# Fitting a helical minibinder to Ferredoxin I

The surface of Ferredoxin I covered by this 93-residue minibinder is a stretch of β-strands and their adjoining loops, with aromatic side chains set among charged ones. The binder lay across it using helices 1, 2 and 4.

Target sequence: MTSLFETEHAQLACRLTEKLGGVYLPENINVTVSAYFARVEISQYGEKVWIHIGNSTGNLGVRAAYKPRGIDEYQVLTRRRDQIEAAIDQLIEERKKA

Starting binder: SEEEKEKMKVFKKLEKLVDKMPDEFVNSMLGKAEKEFDEISKSKNSDELLEKIAKLFSKKEAIVFLFYAFMEFAKKDDKESLMMIVKAYKLLQ

Predicted starting complex, target first:
Amino acid sequence: MTSLFETEHAQLACRLTEKLGGVYLPENINVTVSAYFARVEISQYGEKVWIHIGNSTGNLGVRAAYKPRGIDEYQVLTRRRDQIEAAIDQLIEERKKA
Amino acid sequence: SEEEKEKMKVFKKLEKLVDKMPDEFVNSMLGKAEKEFDEISKSKNSDELLEKIAKLFSKKEAIVFLFYAFMEFAKKDDKESLMMIVKAYKLLQ
Repeated sequence: MTSLFETEHAQLACRLTEKLGGVYLPENINVTVSAYFARVEISQYGEKVWIHIGNSTGNLGVRAAYKPRGIDEYQVLTRRRDQIEAAIDQLIEERKKA
Repeated sequence: SEEEKEKMKVFKKLEKLVDKMPDEFVNSMLGKAEKEFDEISKSKNSDELLEKIAKLFSKKEAIVFLFYAFMEFAKKDDKESLMMIVKAYKLLQ
């Protein structure tokens, strides 16, 4: 079935959400899927994760950002589709050590 | 449909424009857009929307606001409001 869930931006968002569910509570993970983009947003213990994945096979609209506790501004982790899973893996590893 | 193609075309143009802006500028302006969205989103048409935007934002800031607003209306599947954003973008050009 060709649904929004089968789109590449949705599949990537789902994979990232599964990974993040290992260190963040499911109720704090907000996932949005539309024809135009997918987004994963997390707010827990004063830190935030903001992931946007445009409807494209390239880097258009790709942004993974992280706001550590006590910091006023997001730090962009990557704007590349091929780096986003590794960037999130690194974030998860660092969170486990905190 | 023709409307769906136009919405996608405009959204990708907004994404391209925003992707070229400095990250600090975009992050700051997305915060401002979040604060202003409720009032500006009450606009009844594209002309009213742009009038409110012009009072608050530069052209670059307006592009980021339209990007933000498009995403918010897309989350709601608000097709009429999406077309309002598309028309506003075309008028801004």

All structures and binding outcomes here were computed, not measured. Each round mutated the baseline, meaning the best binder so far.

## Helices 1 and 4 at the target's loops

Round 1 tried Glu15→Ala in helix 1, where the glutamate rested against the target's Leu60 and Gly61. Predicted binding moved sharply downward. Alanine kept no steady contact, and the binder's Lys16 lost the target's Leu60, suggesting that a methyl group was too short to support this loop.

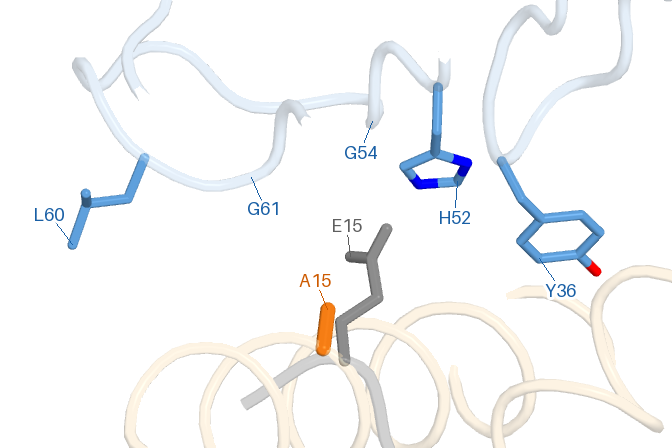
Glu15→Ala near Leu60 and Gly61, with the old side chain gray, the new one orange and target residues blue. Here and below, any dashes link polar atoms that lie close in one sampled model; some don't hold up in repeat predictions, and the text doesn't count them.

Round 2 combined Met8→Trp, Glu15→Gln and Asp23→Lys. On the target, the methionine had touched Tyr36, the glutamate Leu60 and Gly61, and the aspartate Val76, Arg63 and Arg79. Once these were introduced, the modelled interaction weakened greatly. No reliable pose emerged. Lysine facing arginines was a plausible liability, but no mutation could be blamed individually.

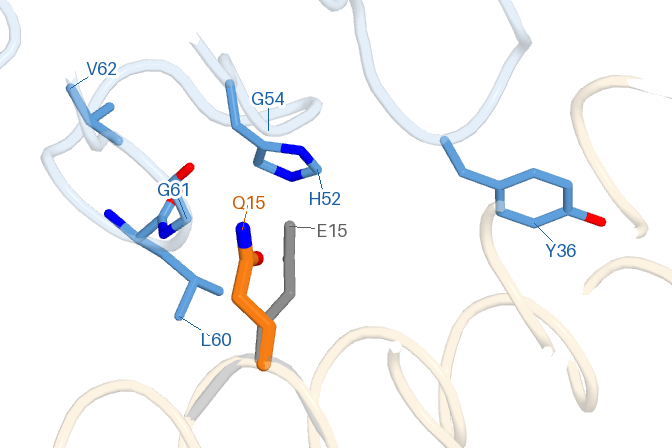
Glu15→Gln, overlaid on the earlier pose, near the target's Leu60 and Gly61.

Round 3 made Ala74→Val in helix 4, where alanine sat against the target's Tyr36. The variant was predicted to perform better and became the baseline. Valine reached both Tyr36 and Phe37, probably filling more of the space beside these rings.

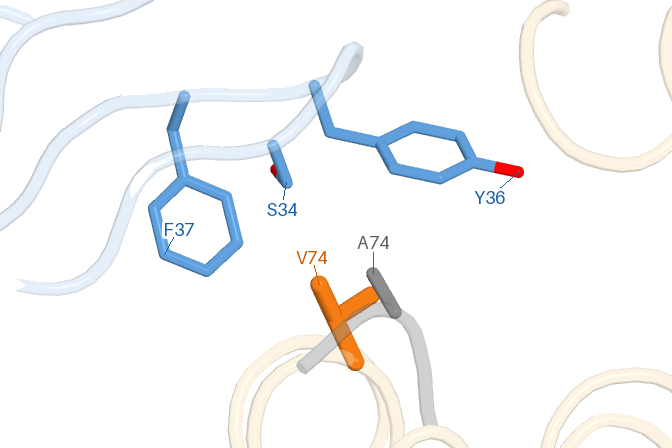
Ala74→Val beside the target's Tyr36 and Phe37.

## Helix 2 along the strands

Round 4 tested Asn27→Gly, removing a side chain from a residue hydrogen-bonded to the target's Arg63 and Tyr74 backbone. This yielded a binder predicted to grip more firmly, and it was carried forward. Glycine made a backbone-to-backbone hydrogen bond with Tyr74, while the binder's Ser28 and Leu30 picked up the target's Glu73 and Trp50, respectively. Losing the side chain may have let the helix settle closer.

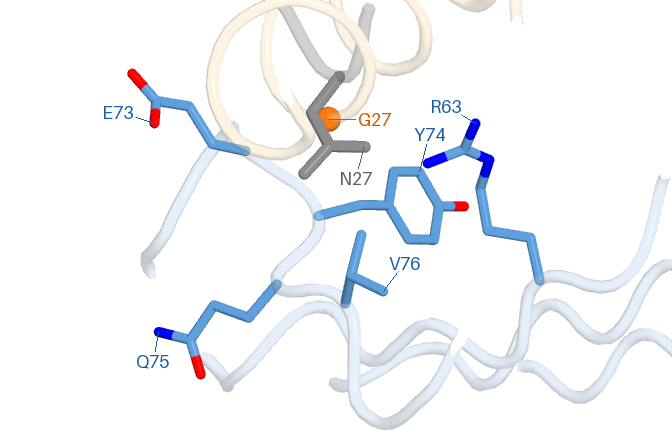
Asn27→Gly near the target's Arg63 and Tyr74.

Round 5 brought Asp23→Trp, replacing an aspartate that touched the target's Val76 and formed salt bridges with Arg63 and Arg79. Predicted affinity fell steeply. Tryptophan spread across target residues Val76 through Arg79, but the added surface apparently could not replace the charge pairing.

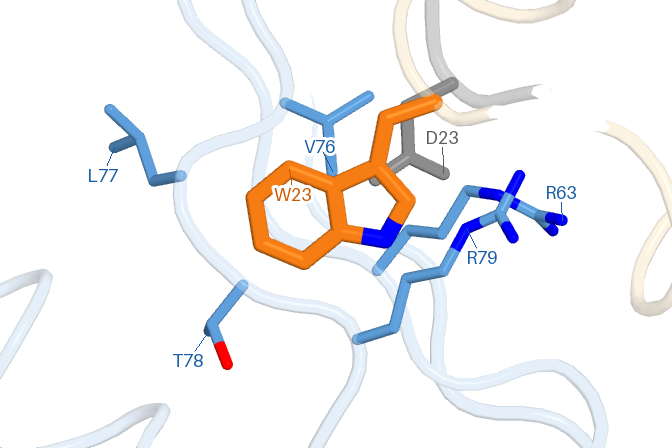
Asp23→Trp by the target's Arg63, Val76 and Arg79.

In round 6, Glu34→Met replaced a glutamate that paired with the target's Lys48 and Lys67 and hydrogen-bonded to Tyr74. Per the model, binding dropped far below the baseline. Methionine lay against Trp50 and Tyr74 but left the lysines without their partner, the likely cost.

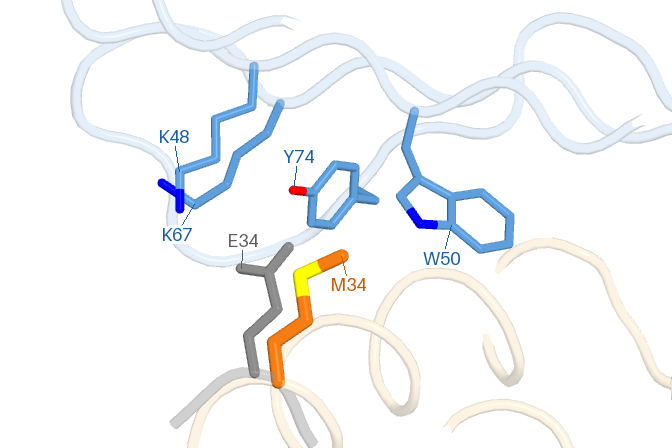
Glu34→Met among the target's Lys48, Trp50, Lys67 and Tyr74.

## Along helices 1 and 2

Round 7 reversed a charge with Glu15→Lys, at the contact with the target's Leu60 and Gly61. The predicted interaction weakened severely, and the model found no dependable pose. Charge may have mattered, although the glutamate had shown no salt bridge.

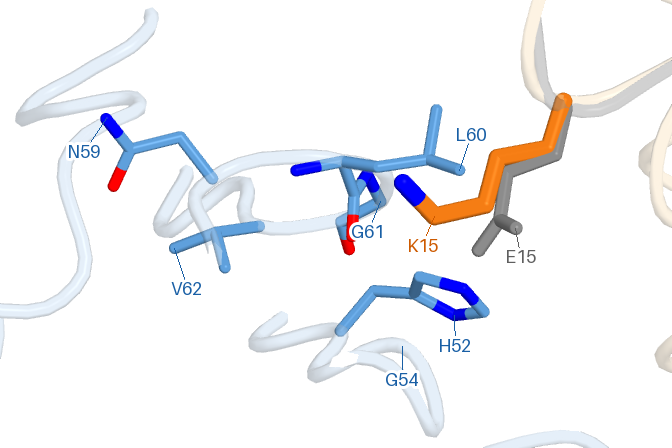
Glu15→Lys, overlaid on the earlier pose, near the target's Leu60 and Gly61.

Round 8 introduced Gly27→Lys where the binder's backbone bonded to that of the target's Tyr74. The variant performed far worse in the prediction. Lysine kept a bond to that backbone and added a salt bridge with Glu73, yet the binder's Lys12, Lys16 and Asp19 all lost contacts. A long side chain here may have shifted the whole binder.

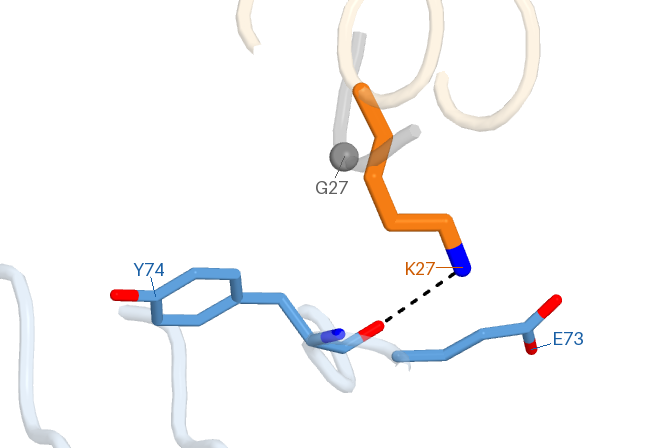
Gly27→Lys beside the target's Glu73 and Tyr74.

Round 9 put Glu15→Trp against the target's Leu60 and Gly61. The resulting binder was expected to grip much less firmly. The ring kept both neighbors and reached Phe37, His52 and Gly54, but the binder's Asp19, Asp23 and Phe67 lost packing. Bulk seemed to disturb the surrounding fit.

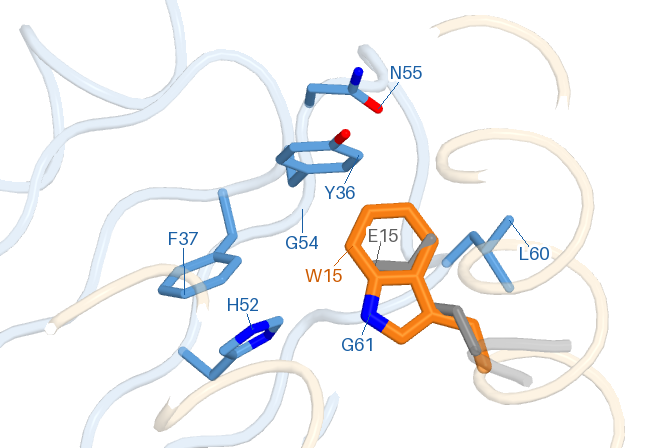
Glu15→Trp near the target's Phe37, His52, Leu60 and Gly61.

Round 10 tried Leu30→Lys, changing a leucine nestled against the target's Trp50 and Tyr74. Computed affinity fell a long way. Lysine retained only Trp50, and the backbone bond from the binder's Gly27 vanished. These rings probably suited a branched hydrophobic partner better than a charged one.

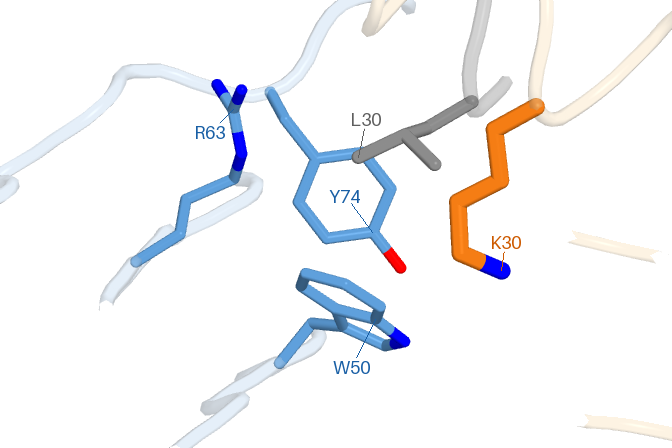
Leu30→Lys by the target's Trp50 and Tyr74.

## Charged contacts and their neighbors

Round 11 grouped Asp23→Asn, Glu34→Asp and Phe70→Leu. The original residues had engaged the target's Arg63, Val76 and Arg79; its Lys48, Lys67 and Tyr74; and its Tyr36, respectively. Modelled binding moved far downward. Asparagine kept only Val76, the shorter acid missed Lys67, and leucine found no lasting contact. Each conservative swap gave something up, so the blame could not be divided.

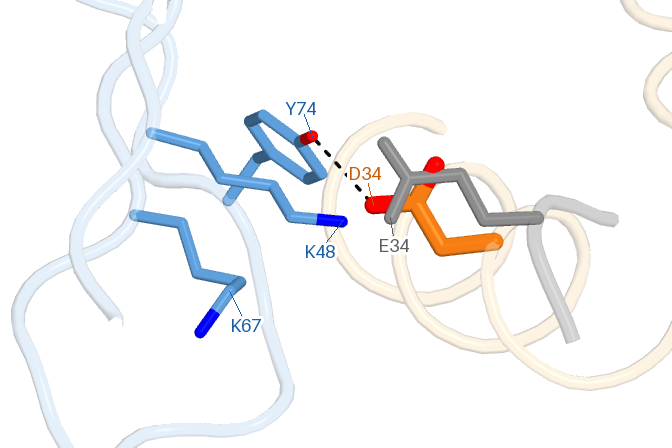
Glu34→Asp near the target's Lys48, Lys67 and Tyr74.

Round 12 combined Lys7→Pro, Gly27→Glu and Glu34→Gln. The lysine had touched the target's Tyr36, the glycine its Tyr74 backbone, and the glutamate Lys48, Lys67 and Tyr74. Together they greatly weakened the predicted interaction. Proline still touched Tyr36 and the new glutamate paired with Arg63, but glutamine held nothing steadily. Lost charge pairs, crowding at position 27 and proline's strain on a helix could all have contributed.

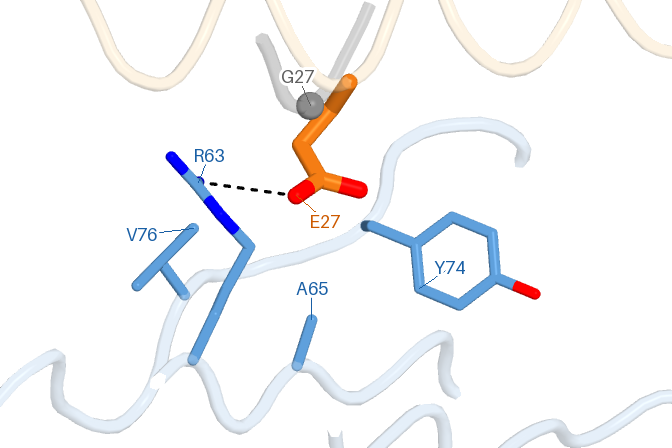
Gly27→Glu near the target's Arg63, Tyr74 and Val76.

In round 13, Lys12→Ile replaced a lysine hydrogen-bonded to the target's Asn55. The variant was predicted to do worse than the baseline. Isoleucine only grazed Leu60, and its inability to donate a side-chain hydrogen bond probably explained the decline.

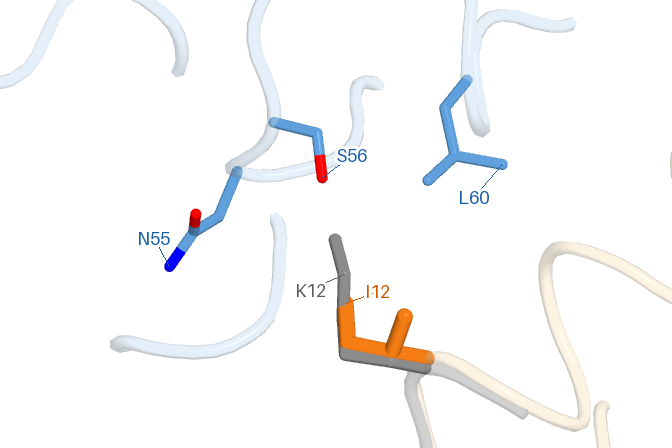
Lys12→Ile by the target's Asn55 and Leu60.

Round 14 made Lys35→Tyr at a salt bridge with the target's Asp72. The predicted grip was about as firm as before, and the baseline stayed. Tyrosine made no stable contact, suggesting that this bridge had contributed little.

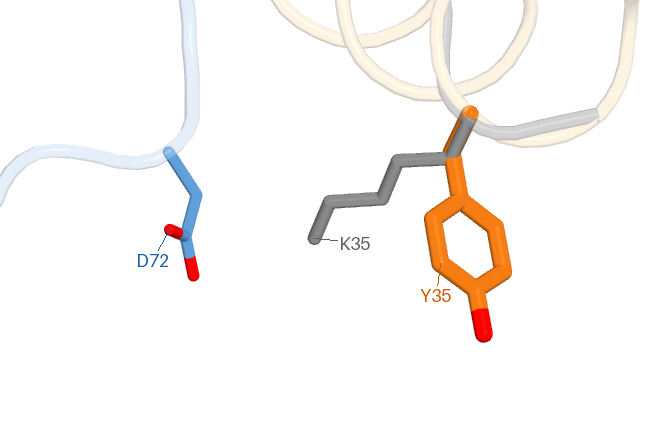
Lys35→Tyr near the target's Asp72.

## Helix 1 at the leucine–glycine loop

Round 15 shortened the side chain resting on the target's Leu60 and Gly61 with Glu15→Asp. Predicted affinity fell sharply. Aspartate merely brushed His52 and Gly61, and the binder's Lys12 and Lys16 lost their hold. Negative charge apparently was not enough without glutamate's reach.

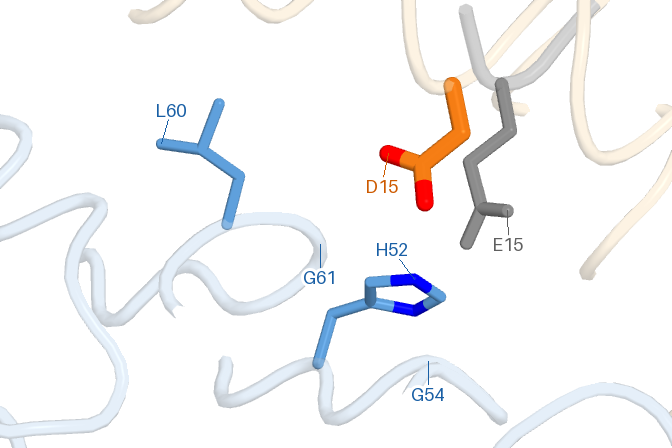
Glu15→Asp near the target's His52, Leu60 and Gly61.

Round 16 tested Glu15→Arg at the same contact with the target's Leu60 and Gly61. According to the model, binding declined steeply. As with lysine, no trustworthy pose appeared, consistent with a site that disfavors long, positive side chains.

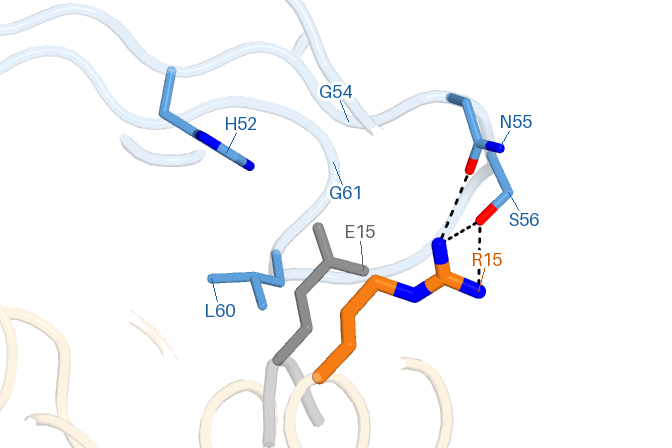
Glu15→Arg near the target's His52, Leu60 and Gly61.

## The strand face and its edges

Round 17 combined Val26→Tyr, Gly31→Asn and Met71→Gln. On the target, valine had touched Arg63, glycine had skimmed Asp72 and Tyr74, and methionine had lain against Phe37, Trp50 and His52. With all three introduced, the predicted interaction strengthened, giving a new baseline.

Tyrosine kept Arg63 and hydrogen-bonded to Trp50. Asparagine bonded to Lys67 and the Asp72 backbone, while glutamine kept Phe37 and His52 and bonded to Arg39. These polar links may have outweighed losses such as the bridge from the binder's Glu34 to Lys67, though no mutation could be credited alone.

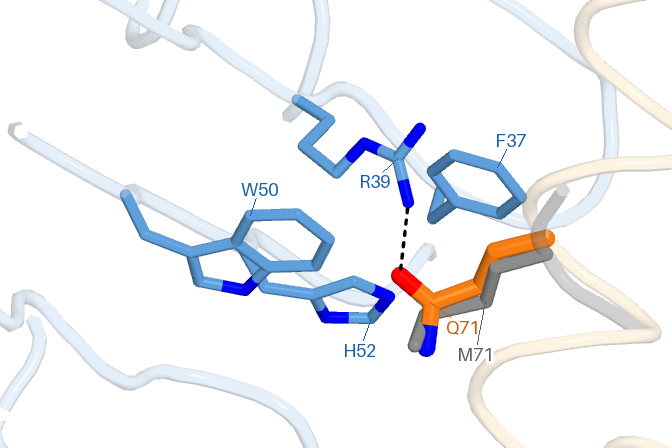
Met71→Gln among the target's Phe37, Arg39, Trp50 and His52.

Round 18 tried Lys75→Leu, where lysine paired with the target's Glu41 but sat near the like-charged Arg39. The variant performed worse in the model. Leucine settled against Thr32 and Phe37, while the binder's Glu4 lost its bond to the target's Tyr36. The salt bridge may have been worth more than the added packing and relief from repulsion.

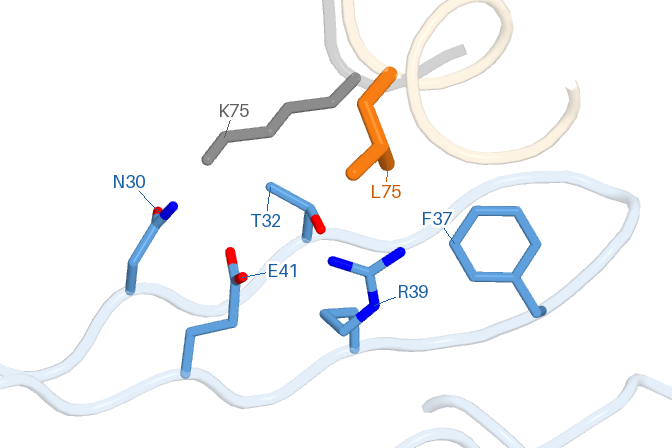
Lys75→Leu near the target's Thr32, Phe37, Arg39 and Glu41.

Round 19 joined Glu15→Asp, Pro22→Ala and Tyr26→His. The glutamate had rested on the target's Leu60 and Gly61, the proline had grazed Arg79, and the tyrosine had engaged Trp50 and Arg63. This yielded a far looser predicted grip and no convincing pose. Glu15→Asp had been costly by itself, but the other mutations' effects were unresolved.

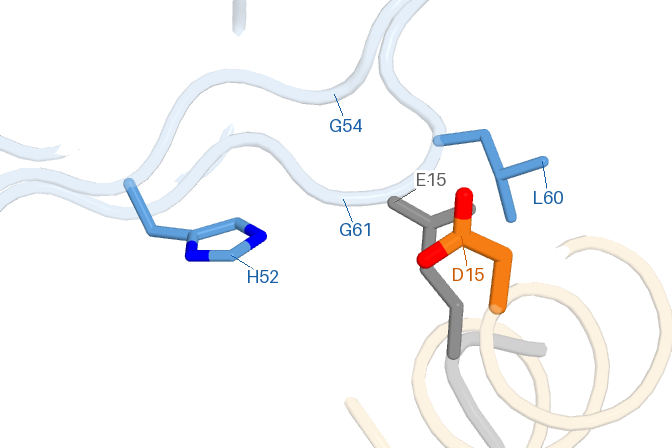
Glu15→Asp near the target's His52, Leu60 and Gly61.

## What this surface wants

The best design came from round 17 and carried Val26→Tyr, Asn27→Gly, Gly31→Asn, Met71→Gln and Ala74→Val. It was predicted to bind far better than the start, with a confidently modelled interface.

Final binder: SEEEKEKMKVFKKLEKLVDKMPDEFYGSMLNKAEKEFDEISKSKNSDELLEKIAKLFSKKEAIVFLFYAFQEFVKKDDKESLMMIVKAYKLLQ

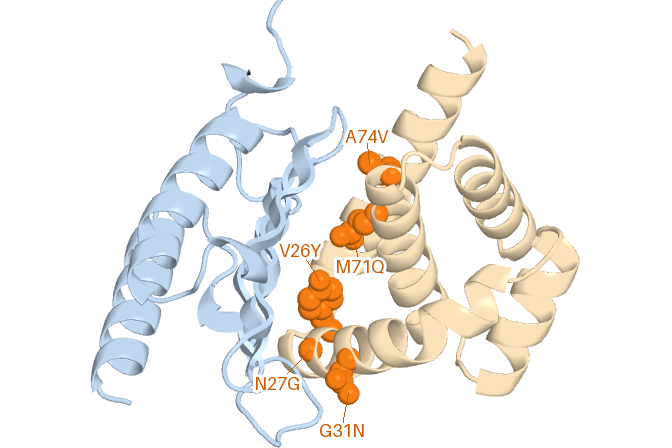
The final complex, with the target pale blue, the binder pale orange and the changed side chains as orange spheres.

The predictions favored compact hydrophobic side chains against the target's rings: binder Val74 at Tyr36 and Phe37, and binder Leu30 at Trp50 and Tyr74. They favored glycine at position 27, where helix met target backbone, and glutamate at 15, where every replacement tried fared much worse.

They also favored acids at binder positions 23 and 34, facing the target's arginines and lysines, and lysines at 12 and 75, reaching its Asn55 and Glu41. The binder's Tyr26, Asn31 and Gln71 were favored as a hydrogen-bonding set, while Lys35 appeared dispensable.

The changes to avoid, by these predictions, were bulk at 27, a different length or charge at 15, a positive charge at 30, and hydrophobic replacements for the polar contacts at 12, 23, 34 and 75, even when they touched more of the target.